User: The site on this TonB C-terminal domain-containing protein from Sphingomonas poses a mixed chemical problem: its helices and strands display aromatic and aliphatic side chains among acids and arginines. How can an antibody Fv cover the greasy parts while accommodating the charges?

The target sequence is: MLLVPPTDWSILPPLPWRTEPQPSPELAAFVERTIATDRCPIAGTRVAVEVAVFLRSDGLPRAVVPRAIDCPSVEQFAAGLVSSLARSNVRLPASGWYRTTITFDWTK

The starting Fv is: VH: QVQLVQSGAEVKKPGASVKVSCKAFGYTFTRYNIHWVRQAPGQGLEWVGWISPYRGTTNYAQKFQGRVTMTRDTSISTAYMELSRLRSDDTAVYYCARRDRYRANIFIWGQGTMVTVSS VL: DIQMTQSPSSVSASVGDRVTIACRASESIFFFLNWYQQRPGKAPQLLIYAADTLESGVPSRFSGSGSGTDFTLTINSLQPEDFATYYCQQSPLSQLTFGGGTKLEIK

Here is the predicted structure of the unmutated complex.
């Protein structure tokens, strides 16, 4: 059975990061190139990806689901990044669904 | 349950082409890129490229530019990899793979397709 | 294209030894590096993902470290079942690129 986040993400508590990630200029440049390669319909110099995370009671992510933004490659990259950065970086979680937003900004 | 099922083994002569299929089950086919990777006997793993089923866009490893074509048919949730102008060193097991939804840093692999190129 | 360079290409070691395998990316791949173990005649199996996170069921004698361009896989107290070929793999970005492999042989 697939873990599926609730339809309404506004009710999800924020992911309780110990240290909230800020994607580096290198990561943002990678996302910019990916948008171009995939010809994603994303304009401007930034993109924000909302991600739902199911945390186990031990604080490890069990499911990481990005919100669709018409760019599957960037959605999946954002999910992978959140999954990696959440490990050992979440305060005292209750098991359940949380939300977080990862923003990539390549403005010079 | 997510599954990638590939077409069967192929035996080809040098100069021919081969087209391997990868049928997807248990998920929305257009949400995940399909990667192709090969492994020659006794050799390492080699990335061939990927296709985004969403728009049909492709990205090929430089080594395969001009010889590989990746396509998909969204109506049957199937990706294809065609390699042309085959030579004996194209003999390998060819895999398709997509990212795992839950642990997006890892991949779910098809079972592999043996392609043998021999005169 | 991102190139992954693995060293050494082979290593001979005895049961109980500590073995370290290196992997270098031609440009930063952040922490998006996986390690695979491939036993003869079998498909590769995921060992470590995100540079340092052990896959479920992997013994604690395996560890990974690194970020950016330089990564290591370490096997502490080598066991007979660890004789296999190990691959690093960058996973996240636009490509799915592997190192050339390191064959670990019993001395």
């Amino acid at each position: 059975m697939l873990l599926v986040p609730p339809t309404d993400w506004s009710i999800l508590p924020p992911l309780p990061w110990r240290t909230e990630p800020q994607p580096s200029p290198e990561l943002a440049a990678f996302v910019e190139r990916t948008i171009a390669t995939d010809r994603c319909p994303i304009a401007g110099t930034r993109v924000a990806v909302e991600v739902a995370v199911f945390l186990r009671s031990d604080g490890l992510p069990r499911a990481v689901v990005p919100r669709a933004i018409d760019c599957p490659s960037v959605e999946q990259f954002a999910a992978g990044l959140v999954s990696s950065l959440a490990r050992s970086n979440v305060r005292l979680p209750a098991s359940g669904w949380y939300r977080t937003t990862i923003t990539f900004d390549w403005t010079k | 349950q997510v599954q990638l099922v590939q077409s069967g083994a192929e035996v080809k002569k040098p100069g021919a082409s081969v087209k391997v299929s990868c049928k997807a089950f248990g998920y929305t086919f257009t949400r995940y890129n399909i990667h192709w990777v090969r492994q020659a006997p006794g050799q390492g793993l080699e990335w061939v490229g990927w296709i985004s089923p969403y728009r049909g866009t492709t990205n090929y490893a430089q080594k395969f530019q001009g010889r590989v074509t990746m396509t998909r048919d969204t109506s049957i949730s199937t990706a294809y990899m065609e390699l042309s102008r085959l030579r004996s060193d194209d003999t390998a097991v060819y895999y398709c793979a997509r990212r795992d939804r839950y642990r997006a840093n890892i991949f779910i692999w098809g079972q592999g397709t043996m392609v043998t190129v021999s005169s | 294209d991102i190139q992954m360079t693995q060293s050494p290409s082979s290593v001979s070691a005895s049961v109980g030894d500590r073995v370290t395998i290196a992997c270098r990316a031609s440009e930063s791949i952040f922490f998006f590096l996986n390690w695979y173990q491939q036993r003869p005649g079998k498909a590769p199996q995921l060992l470590i993902y995100a540079a340092d996170t052990l896959e479920s069921g992997v013994p604690s004698r395996f560890s990974g470290s690194g970020s950016g361009t330089d990564f290591t896989l370490t096997i502490n107290s080598l066991q007979p079942e660890d004789f296999a070929t190990y691959y690093c793999q960058q996973s996240p970005l636009s490509q799915l690129t592997f190192g050339g492999g390191t064959k670990l042989e019993i001395k």

Expert: Every structure and binding outcome here is computed, not measured. In the starting model, VL loops lie against target L27, F30, F77 and L81, while VH loops reach target D38, D70 and E75 and the strand at A63. Numbering is sequential along each chain, without an antibody numbering scheme.

User: Does combining VH N33L, VL F30L and VL P92V sacrifice binding strength?

Expert: No, predicted strength improves, and this variant becomes the running best. VH L33 packs against target S73, where asparagine makes a hydrogen bond. VL L30 retains target E26 and L27 and adds F30. VL V92 also meets target F30, whereas proline only grazes F77. Better coverage of that aromatic ring may explain the gain, though no substitution is isolated.

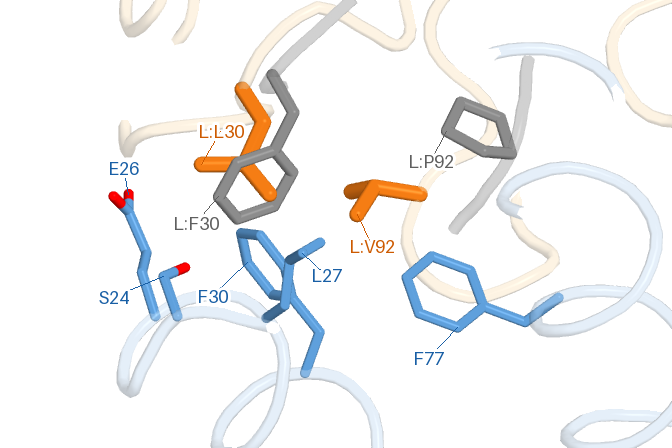
VL F30L and P92V are shown near target E26, L27, F30 and F77, with old side chains gray, new ones orange and target residues blue. The close-ups each come from a single predicted structure, whose polar contacts are dashed; the text goes by what most predictions agree on, which may be fewer bonds.

User: Do VH Y32K, VH L33H and VL L93Y leave binding intact?

Expert: No, they severely impair predicted binding. In the running best, VH Y32 rests on target Q76, VH L33 on S73 and VL L93 on F30. The variant cannot be placed reliably, so disruption by added polarity in VH or bulk in VL is only an inference.

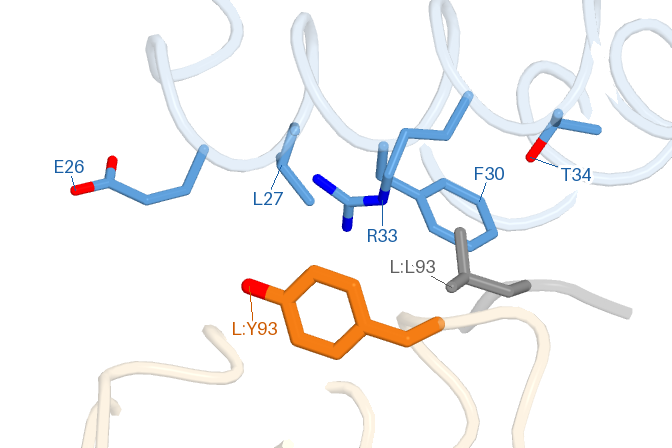
VL L93Y is shown beside target L27, F30, R33 and T34.

User: Say whether VH R31E with VH W50M hurts or helps binding.

Expert: It hurts predicted binding badly, leaving no dependable model of the complex. VH R31 forms a salt bridge with target E75 and a hydrogen bond to the P66 backbone, while VH W50 covers target T37 and D38. Glutamate could repel target E75, and methionine lacks tryptophan's broad face.

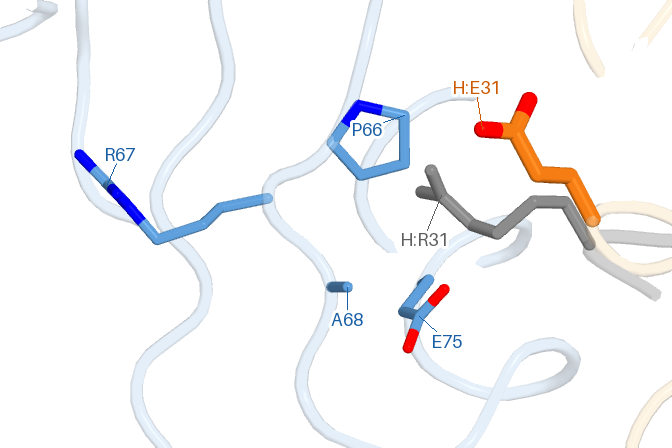
VH R31E is shown with target P66, R67, A68 and E75.

User: What happens to binding if we go with VH R101Y and VL L30I?

Expert: It improves in the prediction, and both are carried forward. VH R101 contacts target L2 and the L3 backbone, whereas tyrosine lies against V65, a nonpolar strand residue that plausibly suits a ring. VL I30 retains target L27 but gives up E26 and F30. Either substitution could be responsible.

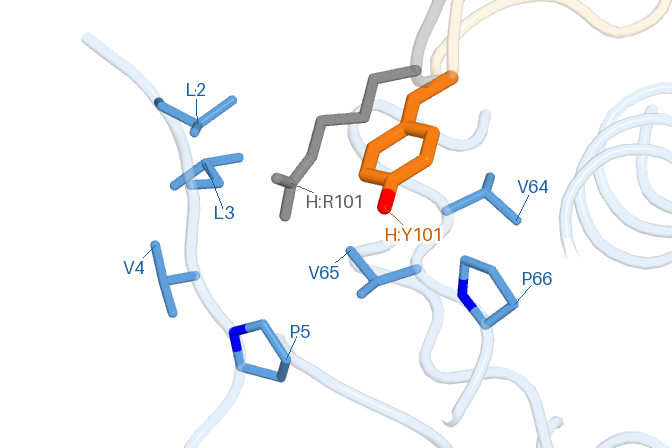
VH R101Y is shown near target L2, L3, V64 and V65.

User: VH R31I with VH S52I: keep or toss, binding-wise?

Expert: Toss; predicted binding worsens. VH I52 packs against target P72, which serine only brushes, but VH I31 makes no lasting contact, forfeiting arginine's links to target P66, A68, E75 and Q76. The extra packing, even with a new salt bridge from VH R55 to target D70, apparently fails to compensate.

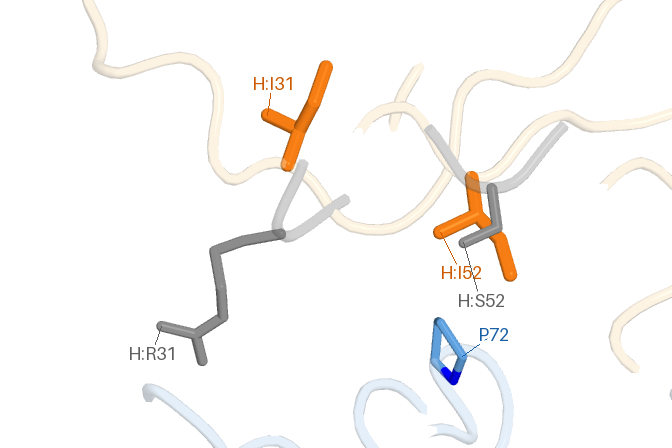
VH R31I and S52I are shown by target P72, with the old binder laid onto the new pose.

User: Following VH R31Y and VH S52K, how does the variant compare with the running best?

Expert: It is predicted to bind far worse, with no clear placement. Tyrosine cannot reproduce the salt bridge from VH R31 to target E75, and lysine may crowd the spot where the small VH S52 skims target D38 and P72.

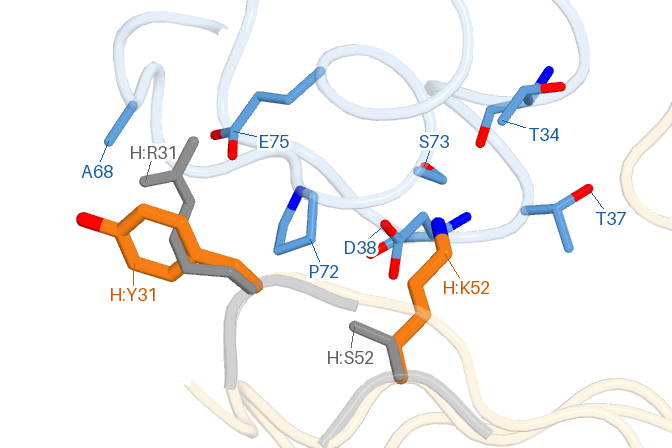
VH R31Y and S52K are shown near target D38, P72 and E75, with the variant laid onto the earlier design's pose.

User: Do VH R31S, N59D and Y102D sacrifice binding strength?

Expert: Yes, a great deal of predicted strength is lost, and the variant's position is uncertain. Beforehand, VH R31 pairs with target E75, VH N59 touches T37, and VH Y102 lies along R62 and A63. Shedding a ring and a positive charge while adding acids may suit this partly acidic site poorly.

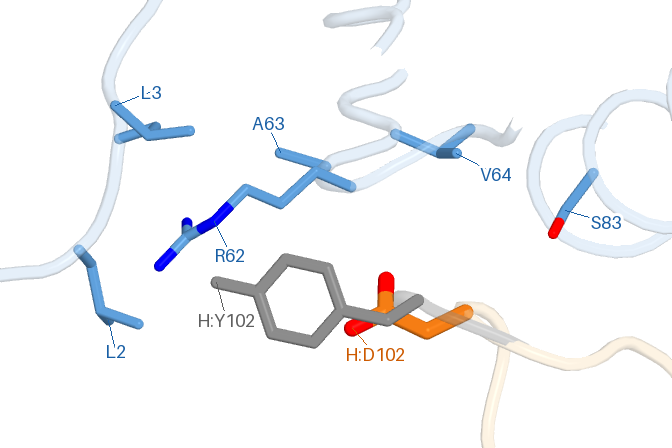
VH Y102D is shown with target R62, A63, V64 and S83.

User: Does VH Y54R with VL I30K leave binding intact?

Expert: No, modelled binding is greatly impaired, and no trustworthy arrangement emerges. VH Y54 hydrogen-bonds to target D70 and covers P72, while VL I30 sits against target L27. Burying lysine beside that leucine could be costly, but the loss of tyrosine may also contribute.

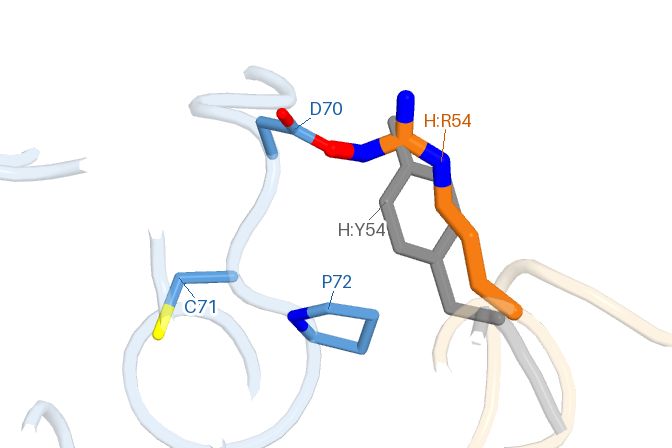
VH Y54R is shown beside target D70, C71 and P72.

User: Say whether VH L33N with VL L93I hurts or helps.

Expert: It hurts predicted binding. VH N33 recovers its hydrogen bond to target S73 but loses leucine's packing against S73 and Q76. VL I93 reaches target F30 but no longer F77. Both changes thin the packing, suggesting that the restored hydrogen bond is insufficient repayment.

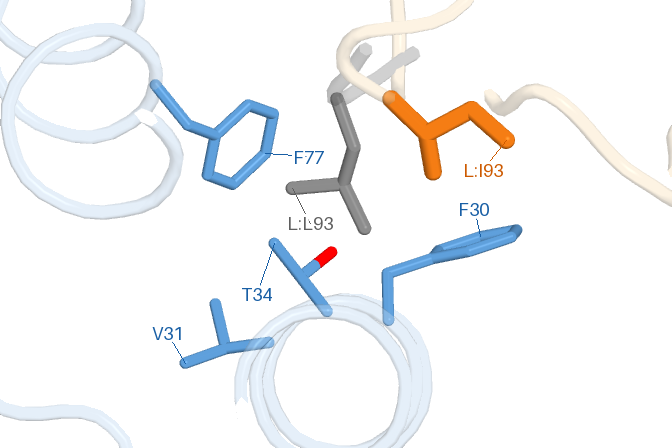
VL L93I is shown with target F30, V31, T34 and F77.

User: What happens to binding with VH T57N and VH Y101R?

Expert: It gets much weaker in the prediction. VH N57 bonds to the target D38 backbone but lacks threonine's packing against D38 and R39. VH R101 merely grazes target L2 and V64, leaving V65 behind. VH R55 also loses its salt bridge to target D38, so the damage may be distributed.

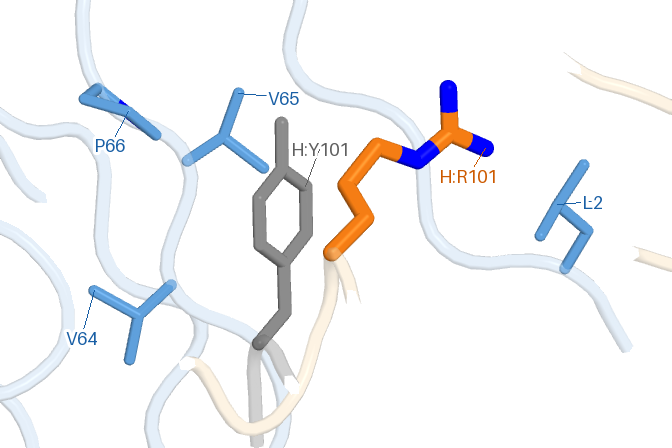
VH Y101R is shown near target L2, V64, V65 and P66.

User: VH R31Q with VH Y54R: keep or toss?

Expert: Either; predicted binding is about the same, so the running best stands. VH Q31 loses the salt bridge to target E75, while VH R54 takes it up, abandoning tyrosine's contacts with target D70 and P72. One arginine appears to stand in for another. This casts suspicion on VL I30K in the earlier pairing, without proving it responsible.

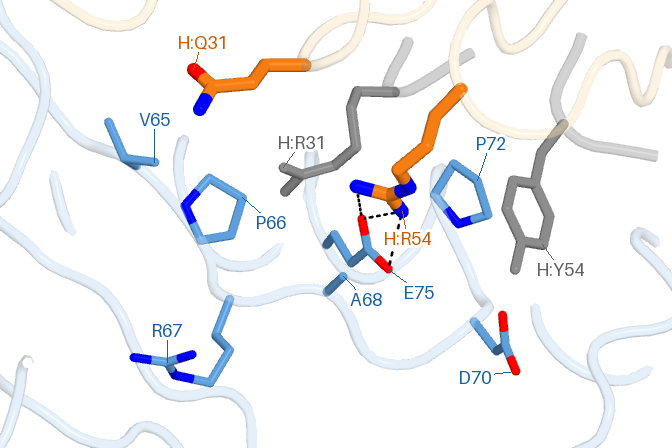
VH R31Q and Y54R are shown with target V65, D70, P72 and E75.

User: Following VH R55T and VH N105T, how does binding compare with the running best?

Expert: It is predicted to be worse. VH R55 makes a salt bridge with target D38 and bonds to the D38 and D70 backbones; the short, neutral threonine holds none of these. VH T105 settles against target G80, where asparagine only brushes S84, but that seemingly does not offset the losses.

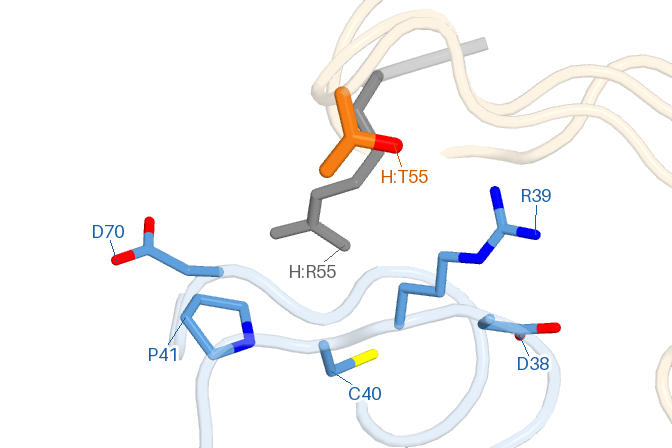
VH R55T is shown near target D38, R39, P41 and D70.

User: Does VH T57H with VL I30P sacrifice binding strength?

Expert: Yes, predicted strength drops. VH H57 stays against target R39 but loses threonine's hydrogen bond and packing with D38. VL P30 keeps target L27 and adds F30. The lost bond or proline's backbone constraint could matter, although shifting contacts elsewhere blur the cause.

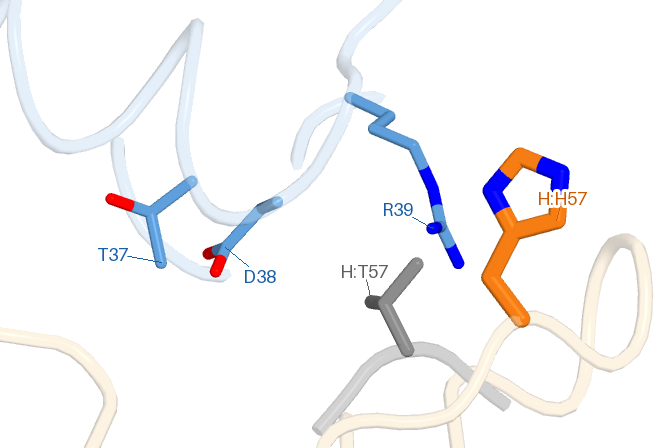
VH T57H is shown beside target T37, D38 and R39.

User: Do VH L33R and VH Y101R leave binding intact?

Expert: No, predicted binding suffers heavily, and the complex has no reliable geometry. VH L33 fits against target S73 and Q76, and VH Y101 against V65. Long, charged arginines may be hard to accommodate against these uncharged partners.

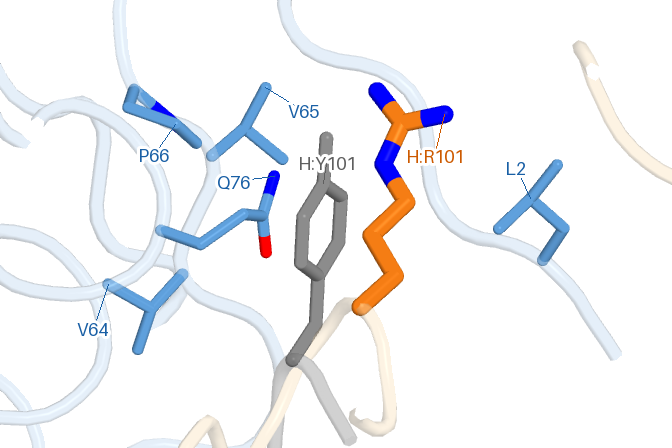
VH Y101R is shown with target L2, V64, V65 and Q76.

User: Say whether VH R55D with VL L93W hurts or helps.

Expert: It hurts greatly in the prediction, which offers no convincing placement. Aspartate puts a negative charge where VH R55 pairs with target D38, inviting repulsion. Tryptophan may also overfill the space VL L93 occupies against target F30 and F77.

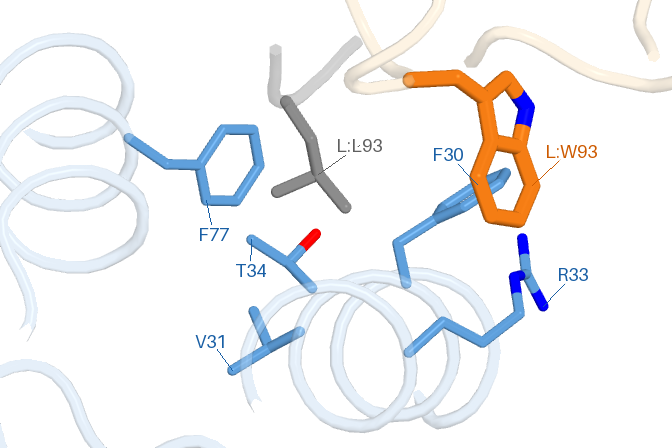
VL L93W is shown near target F30, T34 and F77, with the variant laid onto the earlier design's pose.

User: What happens to binding if we take VH Y101S and VL V92Y?

Expert: It is expected to get far weaker, and the new contacts cannot be trusted. Serine probably falls short of target V65, which VH Y101 covers, while tyrosine may be too large where VL V92 meets target F30.

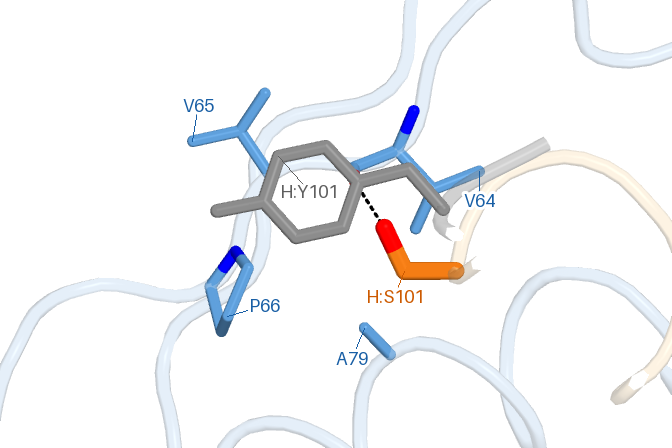
VH Y101S is shown with target V64, V65, P66 and A79.

User: VH P53L with VL S91N: keep or toss?

Expert: Keep; predicted binding improves, making this the running best. Neither position touches the target consistently, before or after. Elsewhere, VH Y27 gains target L2, VH R55 pairs with D70 and VL S94 bonds to D38, while VH R31 loses its bridge to target E75 and VH Y54 its bond to D70. The loops may be resettling, but the contacts do not clearly explain the gain.

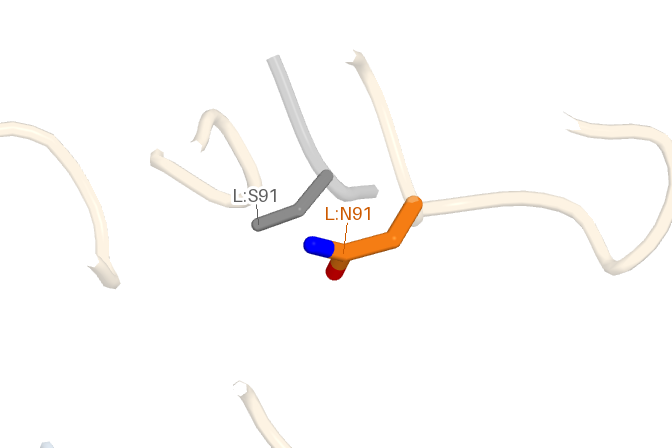
VL S91N is shown with no target residue close enough to be drawn.

User: Following VH W50N and VL V92Y, how does the variant compare with the running best?

Expert: It is predicted to bind far worse, without a credible bound arrangement. VH W50 lies against target D38, and VL V92 against target F30 and F77. Asparagine may leave a gap and tyrosine may crowd those rings, but their effects cannot be separated.

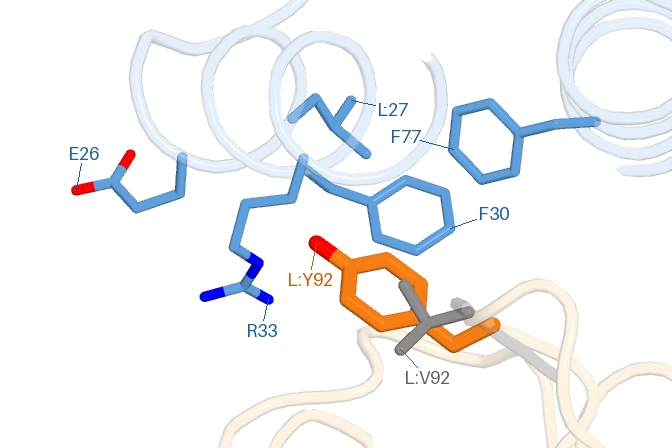
VL V92Y is shown near target L27, F30, R33 and F77.

User: Which design is best overall, and what does this target want from a binder?

Expert: The best carries VH N33L, P53L and R101Y with VL F30I, S91N and P92V. It is predicted to bind far better than the start, though confidence in its interface is only moderate.

Its sequence is: VH: QVQLVQSGAEVKKPGASVKVSCKAFGYTFTRYLIHWVRQAPGQGLEWVGWISLYRGTTNYAQKFQGRVTMTRDTSISTAYMELSRLRSDDTAVYYCARRDYYRANIFIWGQGTMVTVSS VL: DIQMTQSPSSVSASVGDRVTIACRASESIIFFLNWYQQRPGKAPQLLIYAADTLESGVPSRFSGSGSGTDFTLTINSLQPEDFATYYCQQNVLSQLTFGGGTKLEIK

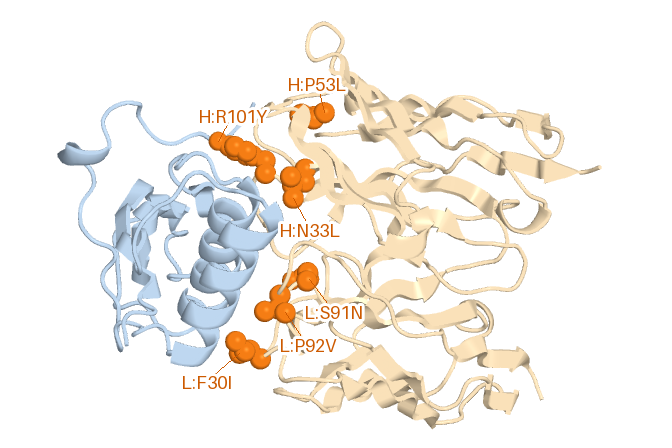
The whole final complex is shown with the target pale blue, the binder pale orange and side chains that differ from the start as orange spheres.

Because substitutions always come in groups, preferences at single positions are inferences. The predictions favor aliphatic side chains, VL I30, V92 and L93, alongside VL F32 over the patch formed by target L27, F30, F77 and L81. They also favor VH L33 against target S73, and aromatic faces from VH W50, Y101 and Y102 against target D38, V65 and A63, respectively.

Near target D38 and D70, they favor a positive VH R55 and a small hydrogen-bonding VH T57. Arginine at VH 31 or 54 can pair with target E75, although the best design lacks that bridge. VH L53 and VL N91 are favored as a pair despite making no steady contact.

The predictions argue against large rings at VL 92 or 93, lysine at VL 30, polar or charged replacements at VH 33, acids at VH 31 or 55, and removing the rings at VH 50, 101 or 102.